Side-chain edits to a minibinder against Dialister thioredoxin

Target, thioredoxin from Dialister: MMMSKEIHSAADFEKEITNHKGYALVDFWATWCPPCRMMAPVLESAEQQLGDKINFVKVDVDEQQQLAAEFDIMSIPTLVVFKDGKPVKRMSGYRPLDTFVEELKSAVES

Starting minibinder, 63 residues: GKLSEEDRKELKRELRYLSMIFSAFIGYYERLDGNVPEEEIEEAIRRMRKQLRKIEEILEKAR

Structure prediction before any mutation:
């Protein structure tokens, strides 16, 4: 099972997202969240296809409450695409692999 | 009012978390067309009740 990078601090977020040149995807999730667990294998498969173009990371909202507040996360899973450290697309809820990959390709081709 | 800035921040944090629990459960329930195991329904209710109790405690302490 491939694991996306996990953010454990503001410094990690700065390194992986804020200071990242290019695209990143942040999965805001929690261990108690069933649809988040359903989304995990979708994210792993999407990373296999697009990981060379998009930096995939996860943020546990129980561990990183300040980051969740900063981005006004009111539902999980919430998936946010960043370009050069700025949010450019936001997706809420589970979606199957084909849909998710098309959404990501559209975000990076825009 | 009687809410300190720290109380307001704590309240907002707990309300946001309640929203996350609710949205995750509703999305799950809808995706499964209501076929959610009773244990998972009970877990969601327990988490929501816990958050409501935290919110009540904040408001009681601010009185």
């Amino acid at each position: 099972m491939m694991m996306s990078k996990e953010i454990h601090s503001a410094a990690d977020f700065e390194k992986e997202i804020t200071n990242h040149k290019g695209y990143a995807l942040v999965d805001f999730w929690a261990t108690w969240c069933p649809p988040c667990r359903m989304m995990a294998p979708v994210l792993e498969s999407a990373e296999q296809q697009l990981g060379d173009k998009i930096n995939f990371v996860k943020v546990d909202v129980d561990e990183q409450q300040q980051l969740a507040a900063e981005f006004d996360i009111m539902s999980i899973p919430t998936l946010v695409v960043f370009k050069d450290g700025k949010p450019v697309k936001r997706m809420s809820g589970y979606r199957p692999l084909d849909t998710f990959v098309e959404e990501l390709k559209s975000a990076v081709e825009s | 009012g009687k809410l300190s800035e720290e109380d307001r921040k704590e309240l907002k944090r707990e309300l946001r978390y309640l929203s996350m629990i609710f949205s995750a459960f509703i999305g799950y329930y809808e995706r499964l067309d209501g076929n959610v195991p009773e244990e998972e329904i009970e877990e969601a209710i327990r988490r929501m009740r816990k958050q409501l109790r935290k919110i009540e405690e904040i408001l009681e302490k601010a009185r």

The site on the target included Trp32, Cys33, Pro34, Pro35, Arg37 and Met38, the loop from Asp72 to Ile76, and nearby Val61, Asp62, Ala69 and Tyr94. The binder laid its first helix across this surface, with Arg47 reaching in from its second. All structures and changes in binding described here were computed, and none was measured. Each trial edited the binder, starting from the best design so far.

1. Tyr17Phe removed the hydroxyl from a first-helix tyrosine that lay against target Trp32 and Asp62 and hydrogen-bonded to both. Predicted binding stayed about where it was, and the starting design was retained. The phenylalanine settled against target Val61, Asp62 and Gln65, while binder Met20 lost touch with target Ile73. The new ring contacts may have offset the lost hydrogen bonds.

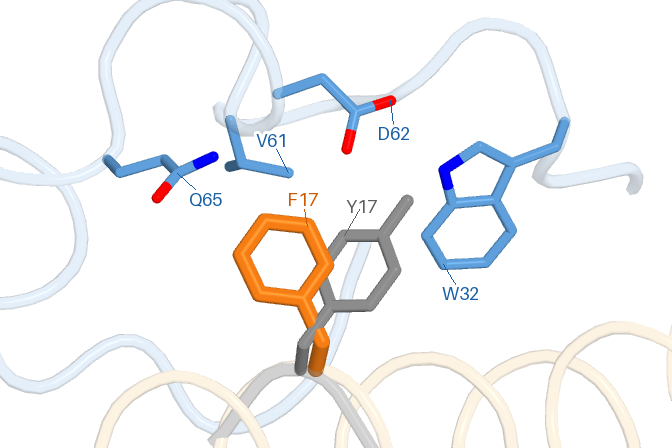
Tyr17Phe with the old side chain in gray, the new one in orange, and target Trp32, Val61, Asp62 and Gln65 in blue. Each close-up shows one of several predicted models, with close polar atoms joined by dashes; the text follows the consensus of the predictions, so the two can differ.

2. Ile21Gly took away a first-helix side chain that rested on target Trp32. The computed outcome for binding was a decline, so Ile21 stayed. Glycine only grazed the tryptophan; elsewhere, binder Tyr17 gained target Val61 and binder Met20 lost target Ile73. The likely costs were less nonpolar cover for the indole ring and a more flexible helix.

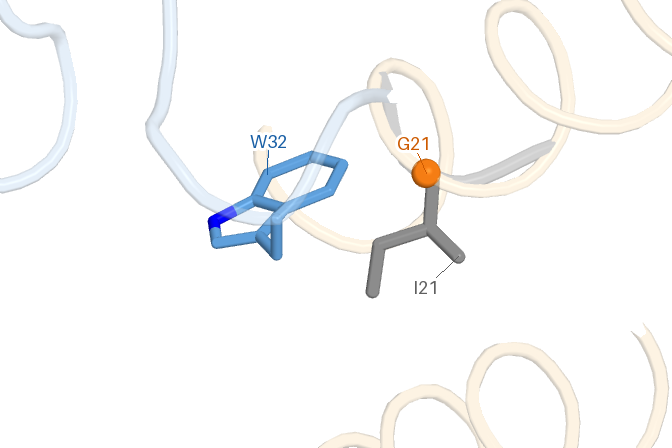
Ile21Gly beside target Trp32.

3. Arg16Leu replaced a first-helix arginine that touched target Ala69, Ile73 and Met74 and formed a salt bridge with Asp72. Under this variant the modelled interaction was favoured, and it became the best design so far. Leucine kept Ala69 and Met74, and binder Lys12 took over the bridge to Asp72, though binder Arg31 lost target Met38. Leucine plausibly suited the nonpolar patch while a neighbour supplied the charge.

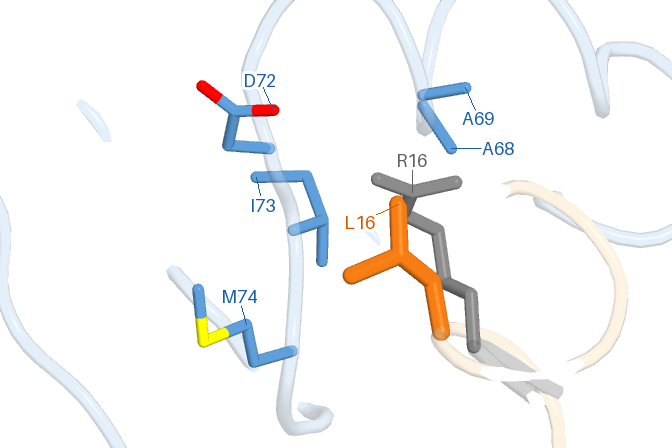
Arg16Leu among target Ala69, Asp72, Ile73 and Met74.

4. Ser19Asn lengthened a small first-helix residue that hydrogen-bonded to the backbone of target Met74. With this edit applied, binding was predicted to weaken, and serine was kept. Asparagine bonded to the same backbone, binder Arg31 regained target Met38, and binder Glu40 paired with target Arg37. These contacts did not explain the decline, although asparagine's poor fit to helices might have contributed.

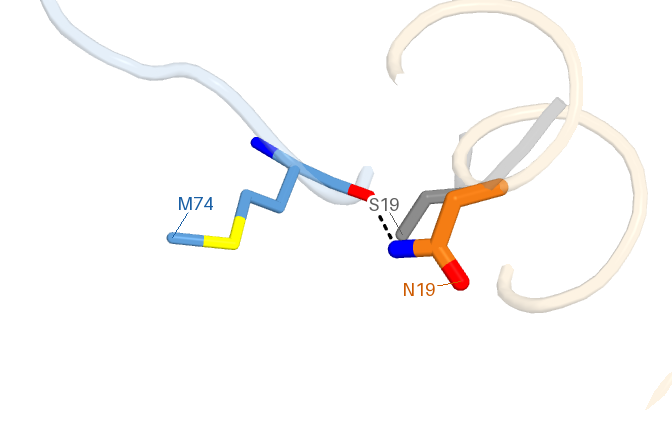
Ser19Asn next to target Met74.

5. Ser19Ala/Ala24Leu changed both the serine bonded to target Met74 and a first-helix alanine sitting against target Pro35. The result was probably a far worse binder, going by the prediction, and it was dropped. The binder could not be placed reliably on the target, so there were no new contacts to read. Loss of the hydroxyl, crowding by leucine, or both could have been responsible.

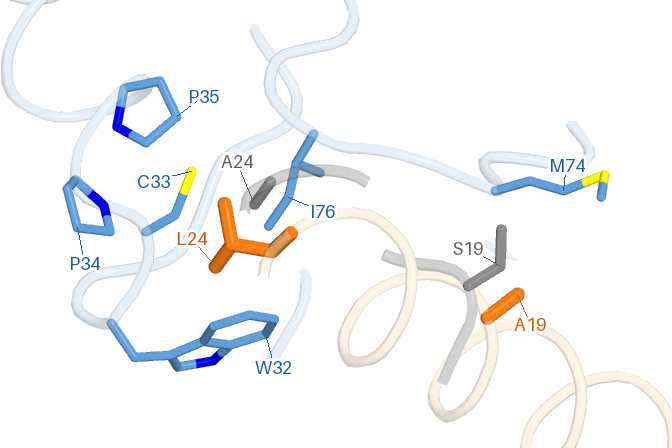
Ser19Ala/Ala24Leu with target Trp32, Cys33, Pro34, Pro35, Met74 and Ile76.

6. Lys12Gly removed the first-helix lysine that now formed the salt bridge with target Asp72. Predicted binding went down sharply, and Lys12 stayed. Glycine made no lasting contact with the target, and binder Met20 lost its contact with target Ser75. The missing charge pair may have been only part of the cost, since glycine also tends to loosen a helix.

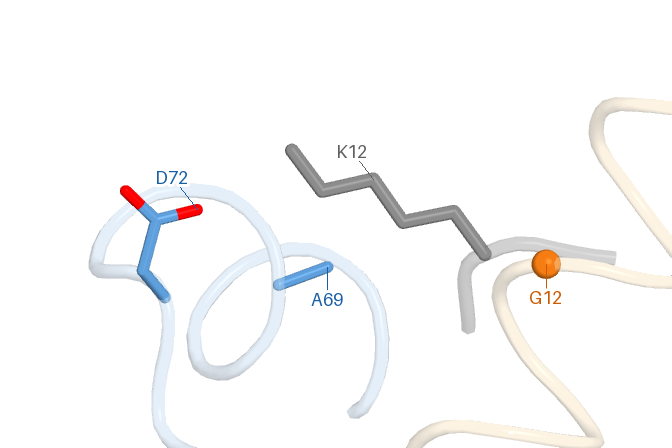
Lys12Gly near target Ala69 and Asp72.

7. Ile21Tyr/Ser23Asn enlarged two first-helix residues, which had touched target Trp32 and Ser75 respectively. The outcome for modelled binding was a steep decline, and neither edit was carried forward. No dependable arrangement of the complex emerged. This closely fitted stretch of helix may have lacked room for the added bulk, but the effect could not be assigned to either edit alone.

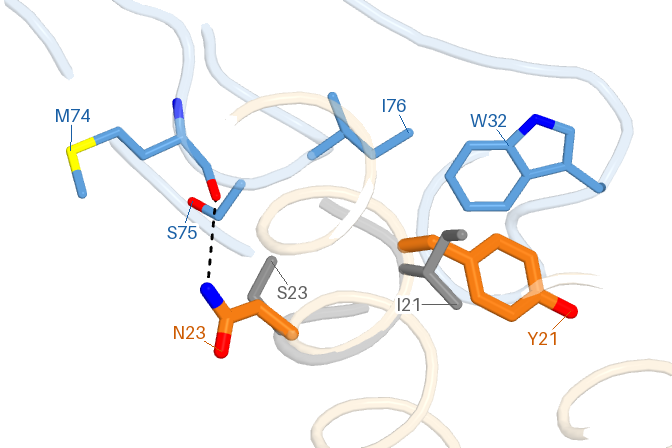
Ile21Tyr/Ser23Asn with target Trp32, Met74, Ser75 and Ile76.

8. Phe22Ile/Tyr28Ile replaced two aromatics on the first helix. Phe22 had no consistent contact with the target, whereas Tyr28 lay across target Pro34, Pro35 and Met38. The computed interaction was favoured under this variant, which became the best design so far. Ile22 remained out of contact, and Ile28 touched only Pro34. However, binder Ser23 gained a hydrogen bond to the backbone of target Ile76, binder Ala24 reached target Cys33, and binder Arg31 reached target Met38. The helix may have seated more closely, with the credit belonging to the pair.

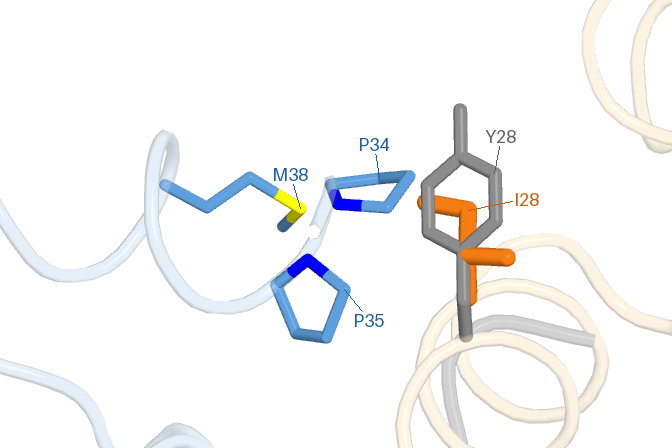
Tyr28Ile against target Pro34, Pro35 and Met38.

9. Arg47Met put a flexible, uncharged chain in place of the second-helix arginine that leaned on target Trp32. Once it was applied, binding was expected to weaken, so the edit was set aside. Methionine still touched Trp32, and contact alone therefore did not account for the loss. One possibility was a cation–π attraction between arginine and the indole ring, which methionine could not provide.

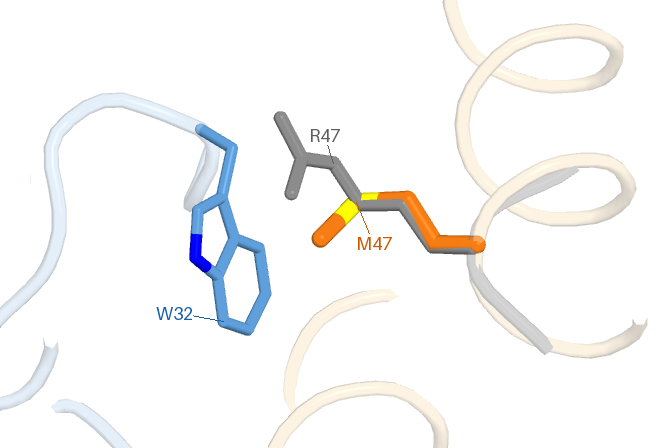
Arg47Met beside target Trp32.

10. Arg47Gln exchanged the same arginine on target Trp32 for a shorter, neutral amide. The prediction marked this as probably a much worse binder, and it was not kept. Glutamine scarcely reached the tryptophan, which suggested that it had given up useful surface contact along with the positive charge.

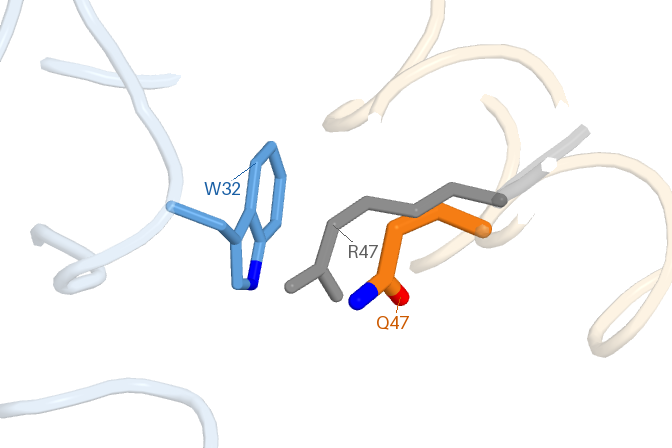
Arg47Gln with target Trp32.

11. Arg47His offered target Trp32 a small aromatic ring where the arginine had been. Modelled binding went down, leaving the best design so far unchanged. Histidine did lie against the tryptophan, but being shorter and mostly uncharged at neutral pH, it was presumably an incomplete substitute for the guanidinium group.

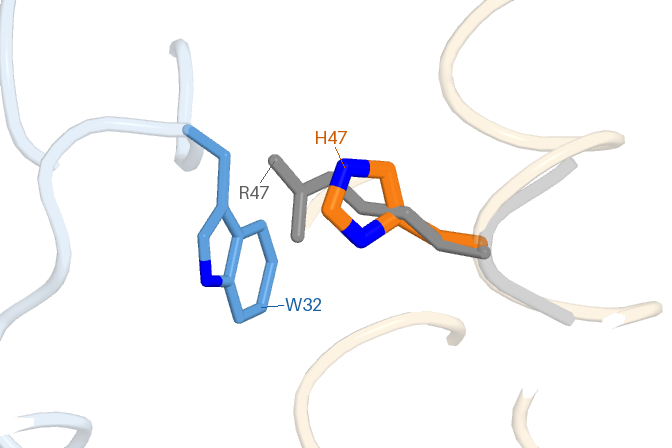
Arg47His next to target Trp32.

12. Arg47Ile swapped that arginine, again on target Trp32, for a branched hydrocarbon. The predicted outcome was a decline in binding, and Arg47 remained. Isoleucine kept the Trp32 contact, binder Phe25 gained target Trp32 and Pro34, and binder Met20 gained target Met74, while binder Ser23 lost its bond to the target Ile76 backbone. Extra nonpolar contact apparently could not make up for that bond and the arginine.

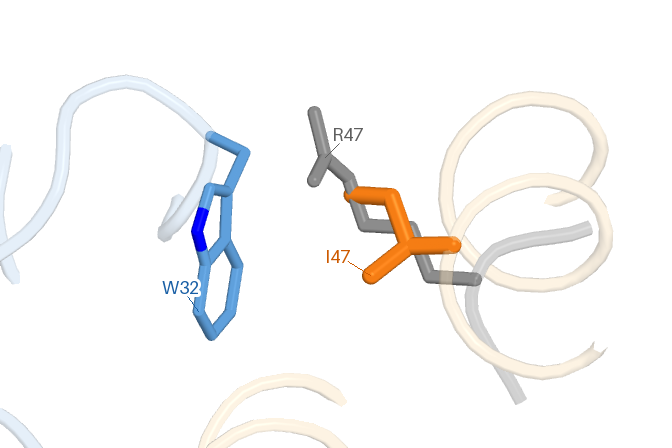
Arg47Ile alongside target Trp32.

13. Arg31Ile replaced a first-helix arginine that lay against target Met38 and Tyr94. Under this variant, interaction with the target was predicted to be favoured, and it became the best design so far. Isoleucine held on to both residues and added target Pro35. The arginine had formed no salt bridge there, so a compact nonpolar side chain probably matched the patch better and avoided the cost of partly burying a charge.

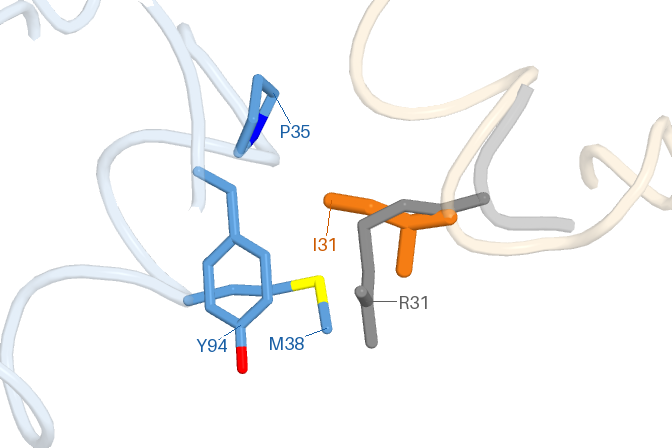
Arg31Ile among target Pro35, Met38 and Tyr94.

14. Tyr17Asp/Ser23Thr altered the tyrosine bonded to target Trp32 and Asp62, together with the serine that touched target Ser75 and bonded to the Ile76 backbone. With both applied, computed binding weakened, and the pair was discarded. Asp17 found no stable partner, and Thr23 kept Ser75 but lost the backbone bond. Binder Arg13 lost target Ala69, and binder Met20 traded side-chain contact with target Ile73 for Met74. Removing the ring, placing an acid near Asp62 and breaking the bond to Ile76 were all plausible causes.

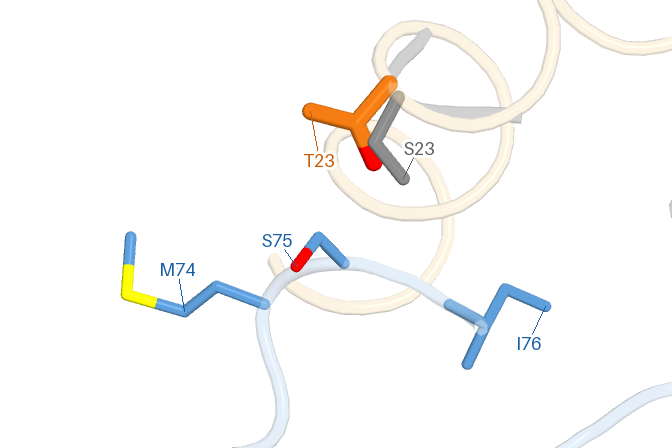
Ser23Thr beside target Met74, Ser75 and Ile76.

15. Ala24Ser/Ile28Tyr added a hydroxyl to the alanine against target Cys33 and Pro35, and restored tyrosine where isoleucine touched target Pro34. By the prediction this was probably a neutral change, and it was not adopted. Ser24 touched only Cys33, Tyr28 again covered Pro34, Pro35 and Met38, and binder Glu40 lost its salt bridge with target Arg37. The edits may each have been mild, or may have cancelled out.

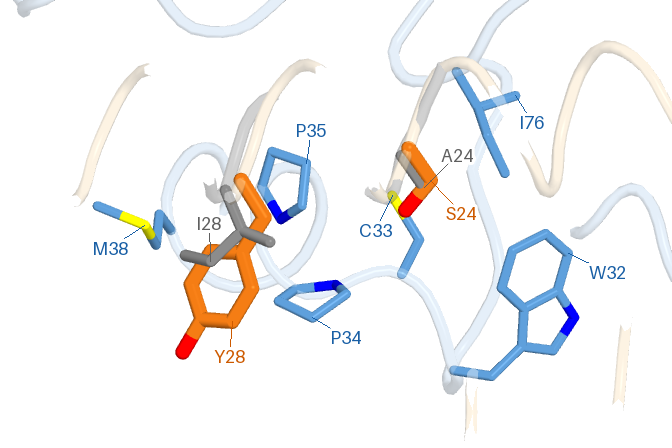
Ala24Ser/Ile28Tyr with target Trp32, Cys33, Pro34, Pro35 and Met38.

16. Leu16Val shortened the leucine resting on target Ala69 and Met74. Predicted binding held roughly steady, and Leu16 was retained. Valine touched only Met74. Binder Lys12 lost its bridge to target Asp72, and binder Arg13 and Ser19 no longer rested against target Ala69 and Met74 respectively. The contacts did not explain why this cost so little, but the result suggested that the salt bridge was not indispensable.

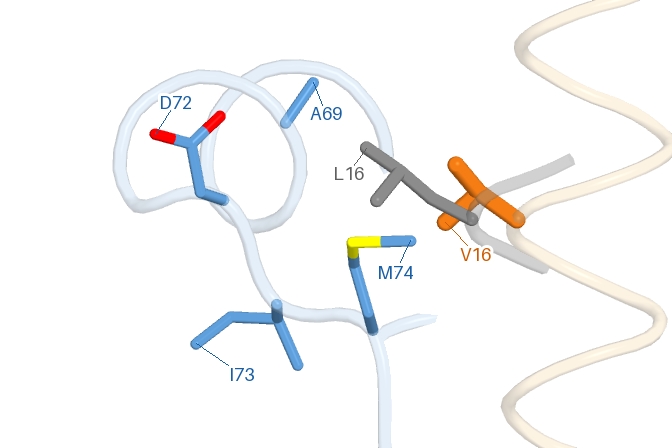
Leu16Val near target Ala69, Asp72, Ile73 and Met74.

17. Met20Lys changed a first-helix methionine that sat among target Val61, Ile73, Ser75 and Ile76 and shared a backbone-to-backbone hydrogen bond with Met74. The modelled interaction was strongly disfavoured under this variant, so Met20 stayed. Lysine kept all those contacts and added a hydrogen bond to the target Ile73 backbone, while binder Ala24 gained target Trp32. The likely penalty was burying a charge in a largely nonpolar pocket, where a hydrogen bond would not repay the loss of surrounding water.

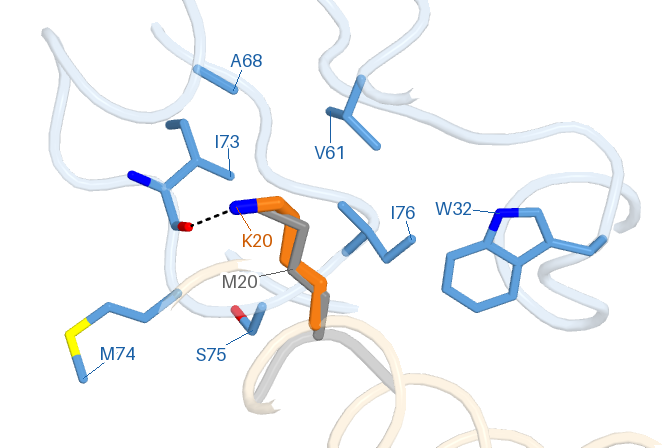
Met20Lys among target Val61, Ile73, Met74, Ser75 and Ile76.

18. Ala24Asp/Arg47His replaced the alanine against target Cys33 and Pro35 and the arginine on target Trp32. When the pair was applied, binding was expected to weaken greatly, and it was rejected. Asp24 touched Trp32 and Cys33, and His47 stayed on Trp32. Binder Arg13 gained target Gln66, but binder Ser23, Ile31 and Glu40 lost their links to target Ile76, Tyr94 and Arg37 respectively. Arg47His alone had cost less, albeit in an earlier design, so a carboxylate in the tight space at position 24 probably added to the damage.

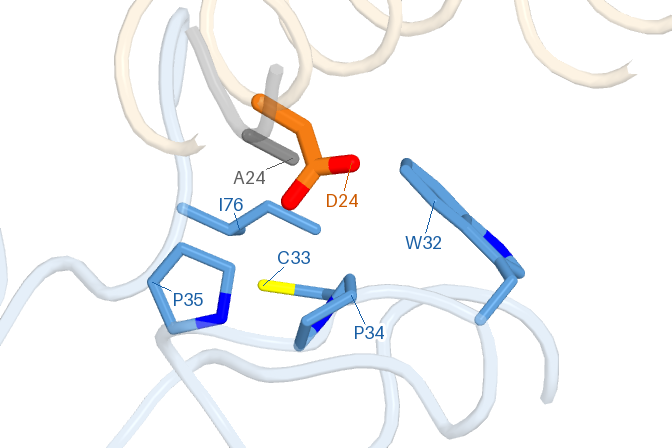
Ala24Asp with target Trp32, Cys33, Pro34, Pro35 and Ile76.

The best design overall came from trial 13 and carried Arg16Leu/Phe22Ile/Tyr28Ile/Arg31Ile. It ranked far above the start in predicted binding, and its interface was modelled with confidence.

Final sequence: GKLSEEDRKELKRELLYLSMIISAFIGIYEILDGNVPEEEIEEAIRRMRKQLRKIEEILEKAR

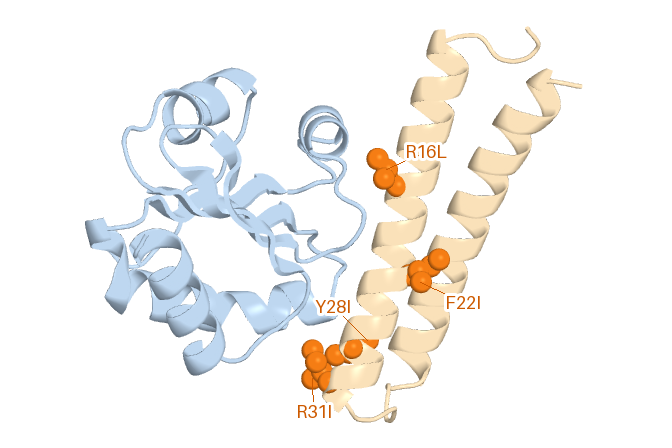
The whole final complex, with the target in pale blue, the binder in pale orange, and side chains that differ from the start as orange spheres.

Against this target, the predictions favoured a helix with a mostly nonpolar face. On the binder, that meant Met20 in the pocket formed by target Val61, Ile73 and Ile76, Ile21 on target Trp32, leucine or valine at 16 beside target Met74, and Ile31 against target Pro35, Met38 and Tyr94. Binder position 17 accepted either tyrosine or phenylalanine. Isoleucines at 22 and 28 helped as a pair, but neither was tested alone, and tyrosine at 28 was tolerated alongside Ser24.

They also favoured small binder residues where the helix ran close to the target: Ser19 and Ser23 bonding to the backbone of target Met74 and Ile76, and Ala24 against target Cys33 and Pro35. Positive charge had its places too, with binder Arg47 on target Trp32 outranking every replacement tried, and binder Lys12 near target Asp72 far outranking glycine.

The predictions argued against glycine at binder positions 12 and 21, asparagine at 19 and a buried charge at 20. With less certainty, because those edits came in pairs, they also argued against aspartate at 17 or 24, added bulk at 21 or 23, and leucine at 24. Several variants gained contacts and still ranked lower, so the match between a side chain and its surroundings was a better guide than how much it touched.